Designing a nanobody against 7,8-dihydroneopterin aldolase

How does a protein grip a largely helical surface where acids, bases and hydrophobic side chains lie side by side? Covering a nonpolar group is favorable, but a charged neighbor that loses its water needs a partner in exchange. This is the problem posed by our site on 7,8-dihydroneopterin aldolase from Armatimonadota.

Target sequence: MAIVFVKGLRAFGRHGVTEQERVAGCDLVVDLELLTPDESASTDEIEHTADYGVAARIAQEVIEGTSAATVEWLAGEIGRRVLSQMPQVQQATVSVAKPTPPLPYDLDCVGATVRTAR

Starting nanobody: DVQLVESGGGLVQPGGSLRLSCAASGRTIDDLGMGWFRQAPGKAREFVVAIGFGGFTRDAVSLEGRFTISRDNAKNTVYLQINSLRPEDTAVYYCASRDFGKRGPYDDEDNYEYWGQGTLVTVSS

In silico complex, binder last:
Amino acid sequence: MAIVFVKGLRAFGRHGVTEQERVAGCDLVVDLELLTPDESASTDEIEHTADYGVAARIAQEVIEGTSAATVEWLAGEIGRRVLSQMPQVQQATVSVAKPTPPLPYDLDCVGATVRTAR
Amino acid sequence: DVQLVESGGGLVQPGGSLRLSCAASGRTIDDLGMGWFRQAPGKAREFVVAIGFGGFTRDAVSLEGRFTISRDNAKNTVYLQINSLRPEDTAVYYCASRDFGKRGPYDDEDNYEYWGQGTLVTVSS
């Protein structure tokens, strides 16, 4: 099994618990790790490897095309769509982070990681 | 480089249904995000519904699921099905497209590059 990844995908979407947060929108950072068959790593053929470009597009579409209350739901939805649209992927580990969280703490980001498997 | 032509508008009675069409030319719609917007007299244009990558759709929550978008790639056409029509649905309806590389939320009209001329839907009061 091999892991194909996307790191640091930035997207803006209308997410948050309150309507005011959703109207204002937020910047999010997405990381993806896709578990794929060893055959993809051994054949050097595009048809047999996970297309990280497709996975990145899916993540971007979820952030831009939905309106969610929680980053947990976003991470899960990205994983579900990856597994639905990319049959070669056995497991998707998706992290969605808020780099400027509305919290009274001195921290770098908050977020959620969701693992979705077949 | 994309041209969009809406059709199917007209006068309808409350409670009725209507299907609008948006015929695209210049590019195939399978490379595009597509959306419907509407503008009632004297009001700002507002988001209705969009269809994006993978065929996933999003509608405006205030419209209570009465508006459904679909696409027919063979005809290069996008449809808007409007059910349970109300007098407040009276508006000019616009089809719009965006490249899948375009960034930003689908409900923001500023993120759409090409627009049709619009088709008028009038719901008798």

Every structure and binding outcome here is a computer prediction, not a measurement. Numbering runs sequentially along each chain, without an antibody scheme. Each step makes swaps in the parent sequence, the best binder so far, and is judged against it. The parent changes only where stated.

1. How is binding affected by F53E/G54A? In the binder's CDR2 loop, Phe53 rests against target Arg57, Ile58 and Glu61, with a backbone hydrogen bond to Glu61, while Gly54 grazes target Gln85. Result: Negatively, by prediction. The variant finds no reliable placement. An acid beside Glu61 may be a poor substitute for a ring, though the alanine could share the blame.

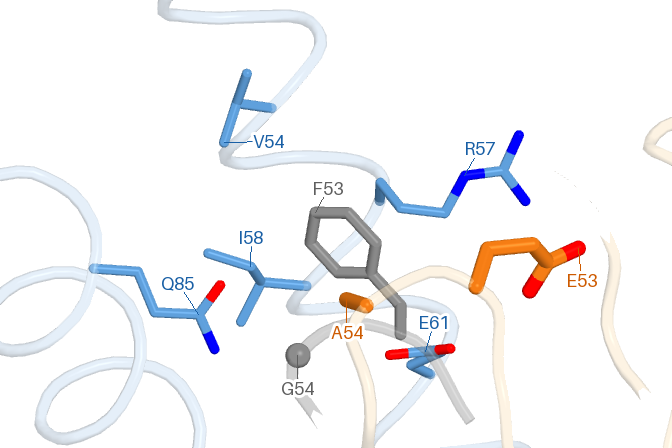
F53E/G54A near target Arg57, Ile58, Glu61 and Gln85, with old side chains gray, new ones orange and target residues blue. Throughout, dashed lines are the polar contacts of just the one model drawn; a bond that most other predictions lack is treated as absent in the text.

2. What happens to binding when the binder carries G52R/R58S/R98K? In CDR2, Gly52 brushes target Glu61 and Arg58 leans on target Gly65; in CDR3, Arg98 forms a salt bridge with target Glu64. Result: Binding is predicted to deteriorate sharply. No convincing complex emerges. Arginine may crowd position 52, or the shorter lysine may reach Glu64 poorly.

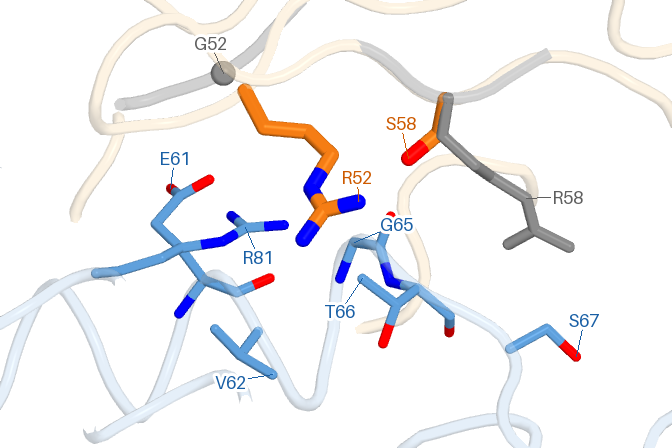
G52R/R58S overlaid on the parent's pose, near target Glu61, Gly65 and Arg81.

3. True or false: G54F/F56V makes the nanobody a weaker binder. Gly54 only skims target Gln85, and Phe56 lies against target Arg81. Result: False, it becomes a far stronger predicted binder and the parent sequence. Phe54 nestles among target Val54, Arg57, Ile58, Glu61 and Gln85, while Val56 meets target Glu61, Val62, Gly65 and Arg81. The binder's backbone now hydrogen-bonds to Glu61 all along positions 53 to 56, and to Arg81 at 54. Binder Phe53 gives up some packing, and Tyr106 loses its hydrogen bond to Glu61. Together, the swaps probably cover a hydrophobic patch and let the loop sit closer.

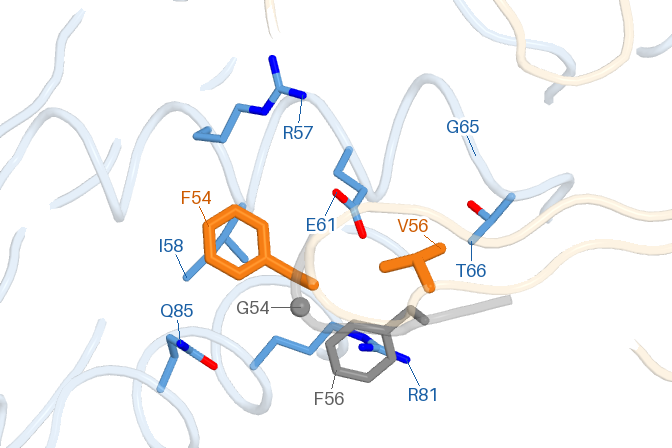
G54F/F56V among target Arg57, Ile58, Glu61, Arg81 and Gln85.

4. How is binding affected by D30S/R103G? Asp30 in CDR1 has no lasting contact. Arg103 in CDR3 touches and hydrogen-bonds to target Gln60, close to the like charge of target Arg57. Result: Negatively, in the model. Gly103 only grazes Gln60 and Glu64, and binder Phe54 loses its backbone bond to Arg81. These losses may outweigh any relief from repulsion.

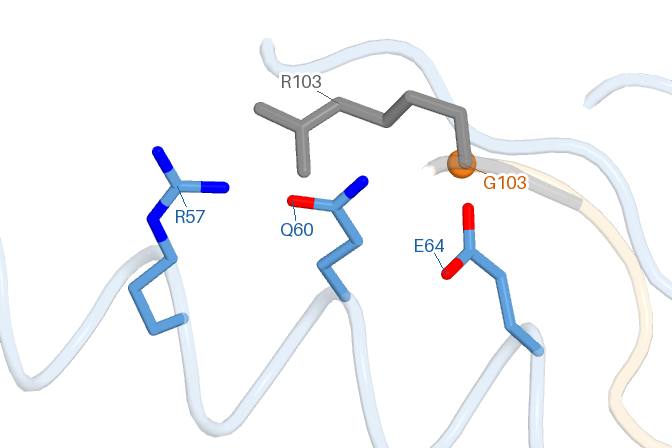
R103G beside target Arg57, Gln60 and Glu64.

5. What happens with K102R/R103G? Lys102 in CDR3 lightly touches target Glu64, and Arg103 holds target Gln60. Result: Binding is expected to deteriorate. Arg102 finds no steady partner, and Gly103 scarcely reaches the target. Apparently an arginine next door cannot replace the one removed.

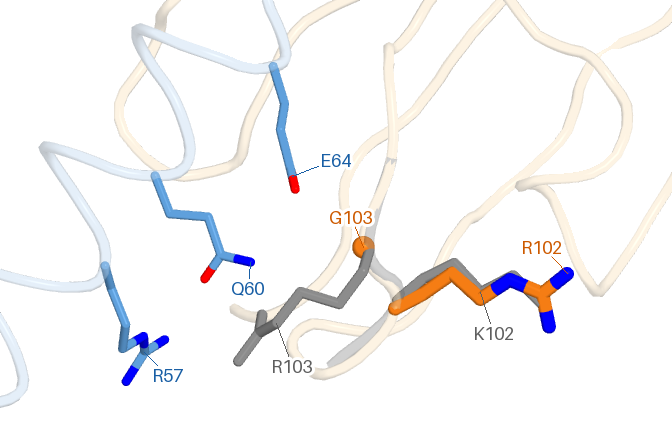
K102R/R103G with target Arg57, Gln60 and Glu64.

6. True or false: T57H/F100Q weakens binding. Binder Thr57 in CDR2 brushes target Gly65 and Thr66, while Phe100 in CDR3 lies against target Arg57 and bonds to it through the backbone. Result: False; predicted binding barely shifts, and the parent stays. His57 skims Gly65, and Gln100 hydrogen-bonds to Arg57, perhaps a fair exchange for the ring.

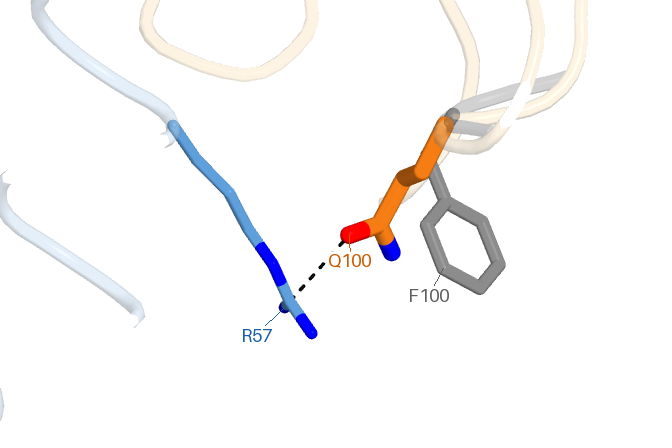
F100Q beside target Arg57.

7. How is binding affected by G104R/Y106N? Both CDR3 residues hydrogen-bond to target Glu64 through their backbones, and Tyr106 also covers Glu64 and Gly65. Result: Negatively, by a large computed margin. The binder's position becomes uncertain. Arginine may distort a turn that needs glycine, while asparagine offers less surface than a ring.

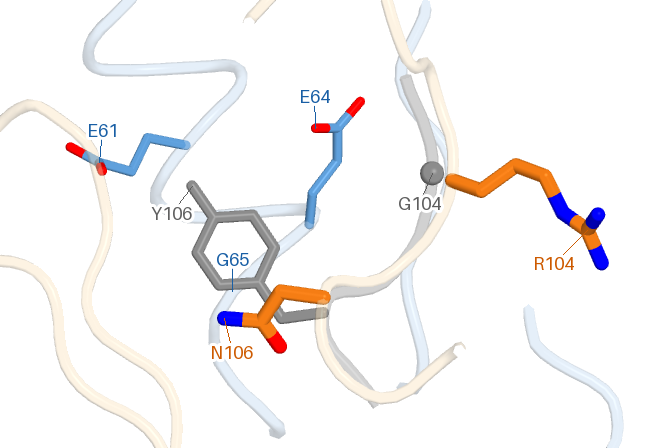
G104R/Y106N near target Glu61, Glu64 and Gly65.

8. What happens when the binder carries V56R/P105N? Val56 sits among target Glu61, Val62, Gly65 and Arg81, and Pro105 in CDR3 rests on target Phe12 and Arg14. Result: Predicted binding deteriorates greatly. The model settles on no dependable arrangement. A long cation near Arg81 and the loss of proline's rigidity are both plausible causes.

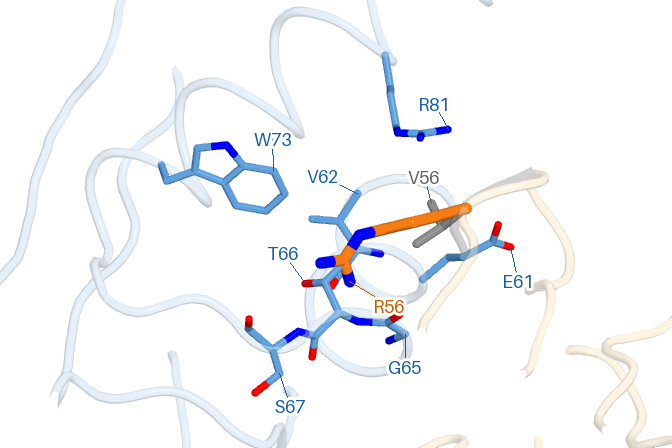
V56R overlaid on the parent's pose, near target Glu61, Val62, Gly65 and Arg81.

9. True or false: R58E/R103Y gives a weaker binder. Arg58 now lies along target Thr66 and Ser67, and Arg103 engages target Gln60. Result: True, it is predicted to be much weaker. With no trustworthy complex to inspect, contacts cannot tell us which swap is responsible.

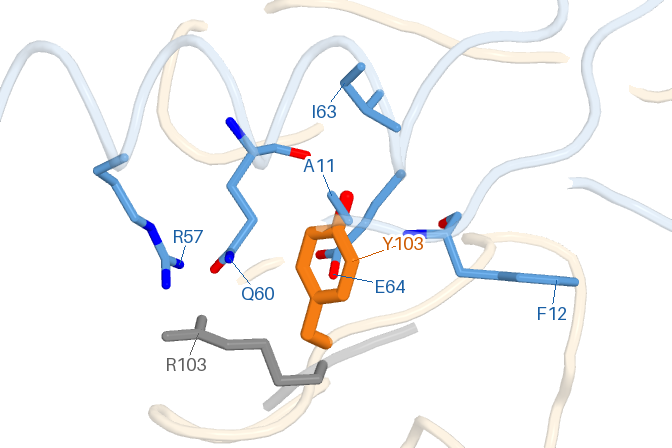
R103Y overlaid on the parent's pose, near target Phe12, Arg57, Gln60 and Glu64.

10. How is binding affected by I29F/Y106F? Ile29 in CDR1 has no steady contact, while Tyr106 covers target Glu64 and Gly65 and bonds backbone to backbone with Glu64. Result: Positively, by prediction, and this becomes the parent sequence. Contacts at both positions are unchanged, so they do not explain the gain. The tyrosine hydroxyl, parted from Glu61 since step 3, may be dispensable, or Phe29 may help indirectly.

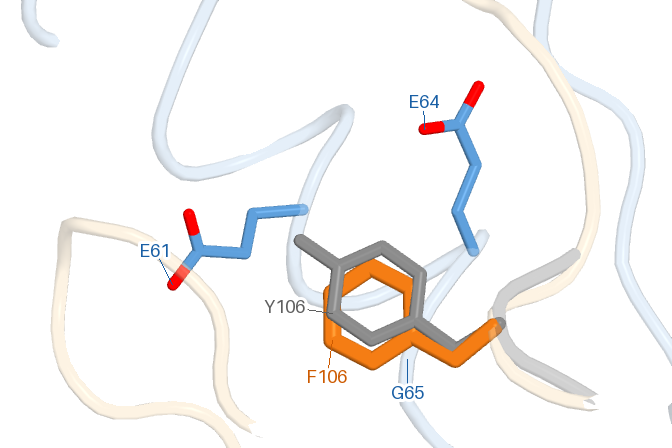
Y106F beside target Glu61, Glu64 and Gly65.

11. What happens with G52H/F54H? Gly52 just reaches target Glu61, and Phe54 occupies the patch around target Val54 and Ile58. Result: Binding is expected to fall steeply. No clear binding mode appears. Histidine may be too polar for the patch, too bulky for position 52, or both.

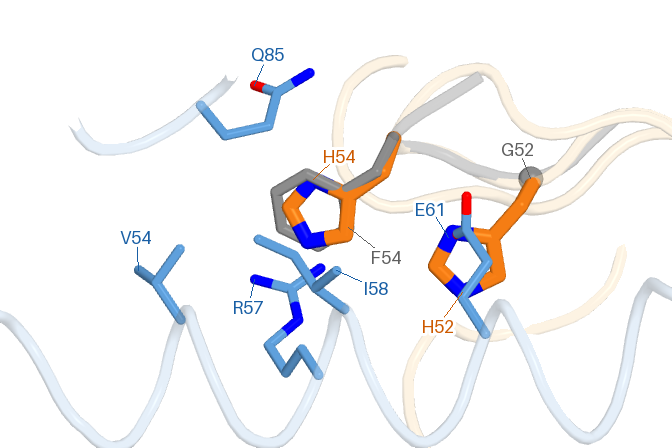
G52H/F54H overlaid on the parent's pose, near target Val54, Ile58 and Glu61.

12. True or false: F54E/G55D/F106K weakens binding. Phe54 fills that same patch, Gly55 bonds through its backbone to target Glu61, and Phe106 covers target Glu64 and Gly65. Result: True, modelled binding is far weaker. The nanobody cannot be placed with confidence. Likely reasons are the missing rings and the new acids crowding Glu61.

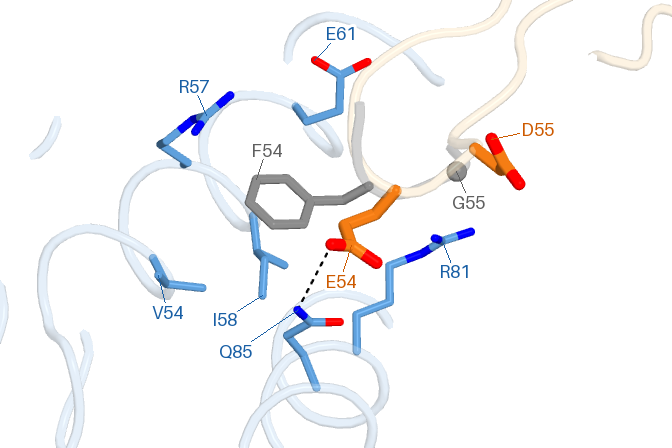
F54E/G55D near target Arg57, Ile58, Glu61 and Arg81.

13. How is binding affected by F53H/V56Y? Both backbones bond to target Glu61, and Val56 also tucks against target Glu61, Val62, Gly65 and Arg81. Result: Negatively, and the predicted loss is large. His53 keeps its bond and touches target Arg57. Tyr56 retains only its packing with Gly65 and Arg81, while binder Gly55 and Phe54 lose backbone bonds to Glu61 and Arg81, respectively. A ring at 56, as in the starting design, probably props the loop away.

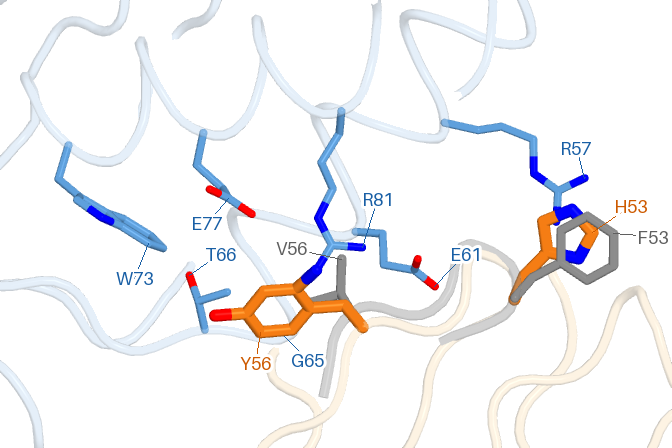
F53H/V56Y among target Arg57, Glu61, Gly65 and Arg81.

14. What happens when the binder carries D30S/G33V/R103G? Asp30 and Gly33 in CDR1 lack steady contacts. Arg103 holds target Gln60 and, in this parent, forms a salt bridge with target Glu64. Result: Binding is predicted to improve, giving a new parent sequence. Gly103 hardly touches Glu64, but backbone hydrogen bonds now join Ser30 to target Arg57 and Phe100 to target Gln60. Recall that D30S/R103G loses in step 4. Val33, though without steady contact, may reshape the loops, but the inherited I29F/Y106F could also make the difference.

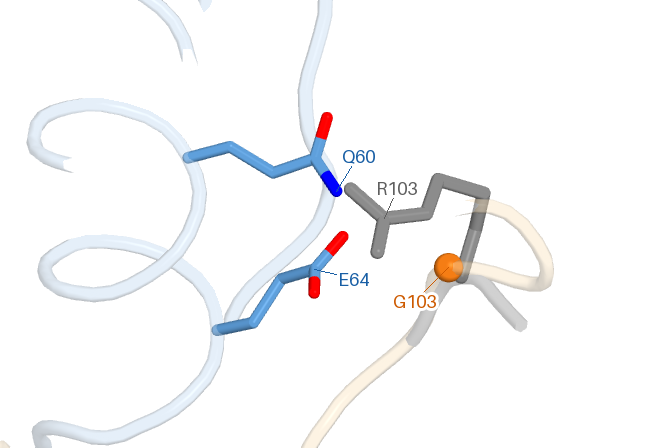
R103G beside target Gln60 and Glu64.

15. True or false: F54G/P105F/F106Y makes a weaker binder. Phe54 covers the patch at target Ile58, Pro105 meets target Phe12 and Arg14, and Phe106 lies over target Glu64 and Gly65. Result: True, it is computed to be far weaker. No well-defined complex results. Emptying the patch probably hurts, although the CDR3 swaps may contribute.

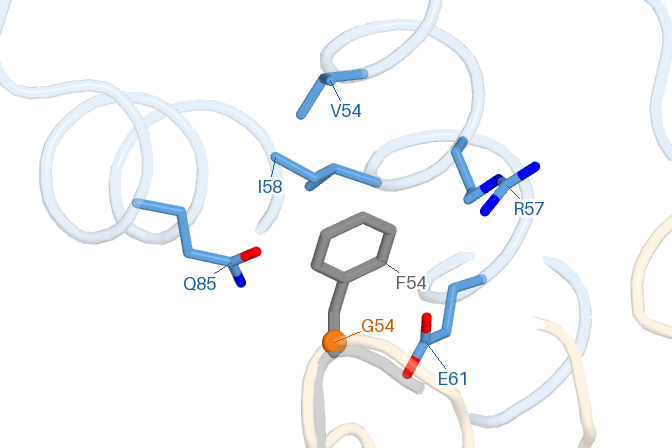
F54G near target Val54, Arg57, Ile58, Glu61 and Gln85.

16. How is binding affected by F54E/G103H/F106Y? Phe54 and Phe106 sit as just described, and Gly103 grazes target Glu64. Result: Negatively, according to the prediction. Glu54 forms a salt bridge with target Arg57 and still touches Ile58 and Glu61, but loses its hold on target Val54, Arg81 and Gln85. His103 makes only glancing contact, Tyr106 regains its hydrogen bond to Glu61, and binder Phe100 slips off Arg57. The new polar bonds seemingly fail to repay the lost packing.

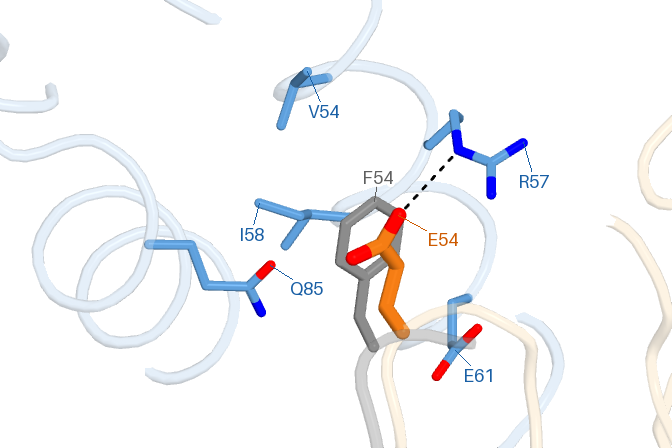
F54E among target Val54, Arg57, Ile58, Glu61 and Gln85.

17. What happens with V56A/G103P? Val56 fits against target Glu61, Val62, Gly65 and Arg81, while Gly103 skims target Glu64. Result: Predicted binding deteriorates severely. Ala56 keeps Glu61 and Gly65 but loses Val62 and Arg81, and new backbone bonds from binder Thr57 and Arg58 to Gly65 do not rescue it. Alanine is probably too small, though Pro103, still only skimming Glu64, could strain CDR3.

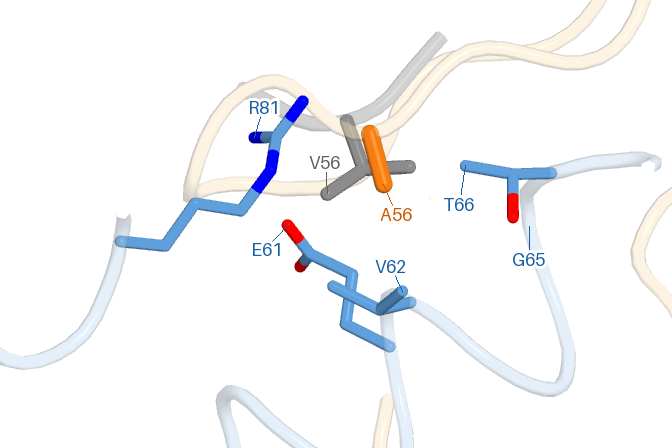
V56A among target Glu61, Val62, Gly65 and Arg81.

The best design overall comes from step 14 and carries I29F/D30S/G33V/G54F/F56V/R103G/Y106F. Its interface is modelled with confidence, and it is predicted to bind far better than the start.

Final sequence: DVQLVESGGGLVQPGGSLRLSCAASGRTFSDLVMGWFRQAPGKAREFVVAIGFFGVTRDAVSLEGRFTISRDNAKNTVYLQINSLRPEDTAVYYCASRDFGKGGPFDDEDNYEYWGQGTLVTVSS

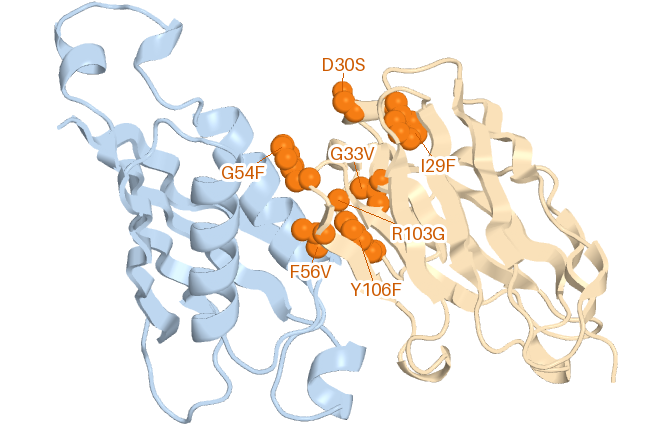
The whole final complex, with the target pale blue, the binder pale orange and side chains that differ from the start as orange spheres.

So what does this target want? The predictions favor a CDR2 whose backbone, from 53 to 56, bonds to target Glu61, with a hydrophobic ring at 54 and a compact, branched side chain at 56. In CDR3, they favor holding target Glu64 with the charge of Arg98 and the backbones of Gly104 and an aromatic residue 106, while Pro105 meets target Phe12 and Arg14, and Asp107 pairs with Arg14. Glycine at 103 is favored only in the company it has in step 14.

Since swaps always come in groups here, the warnings are inferences. The predictions argue against bulk at binder positions 52 and 104, replacing Pro105, and giving up the ring at 106. Above all, they disfavor acids facing target Glu61, a small or polar residue at binder position 54, and anything much larger or smaller than valine at 56.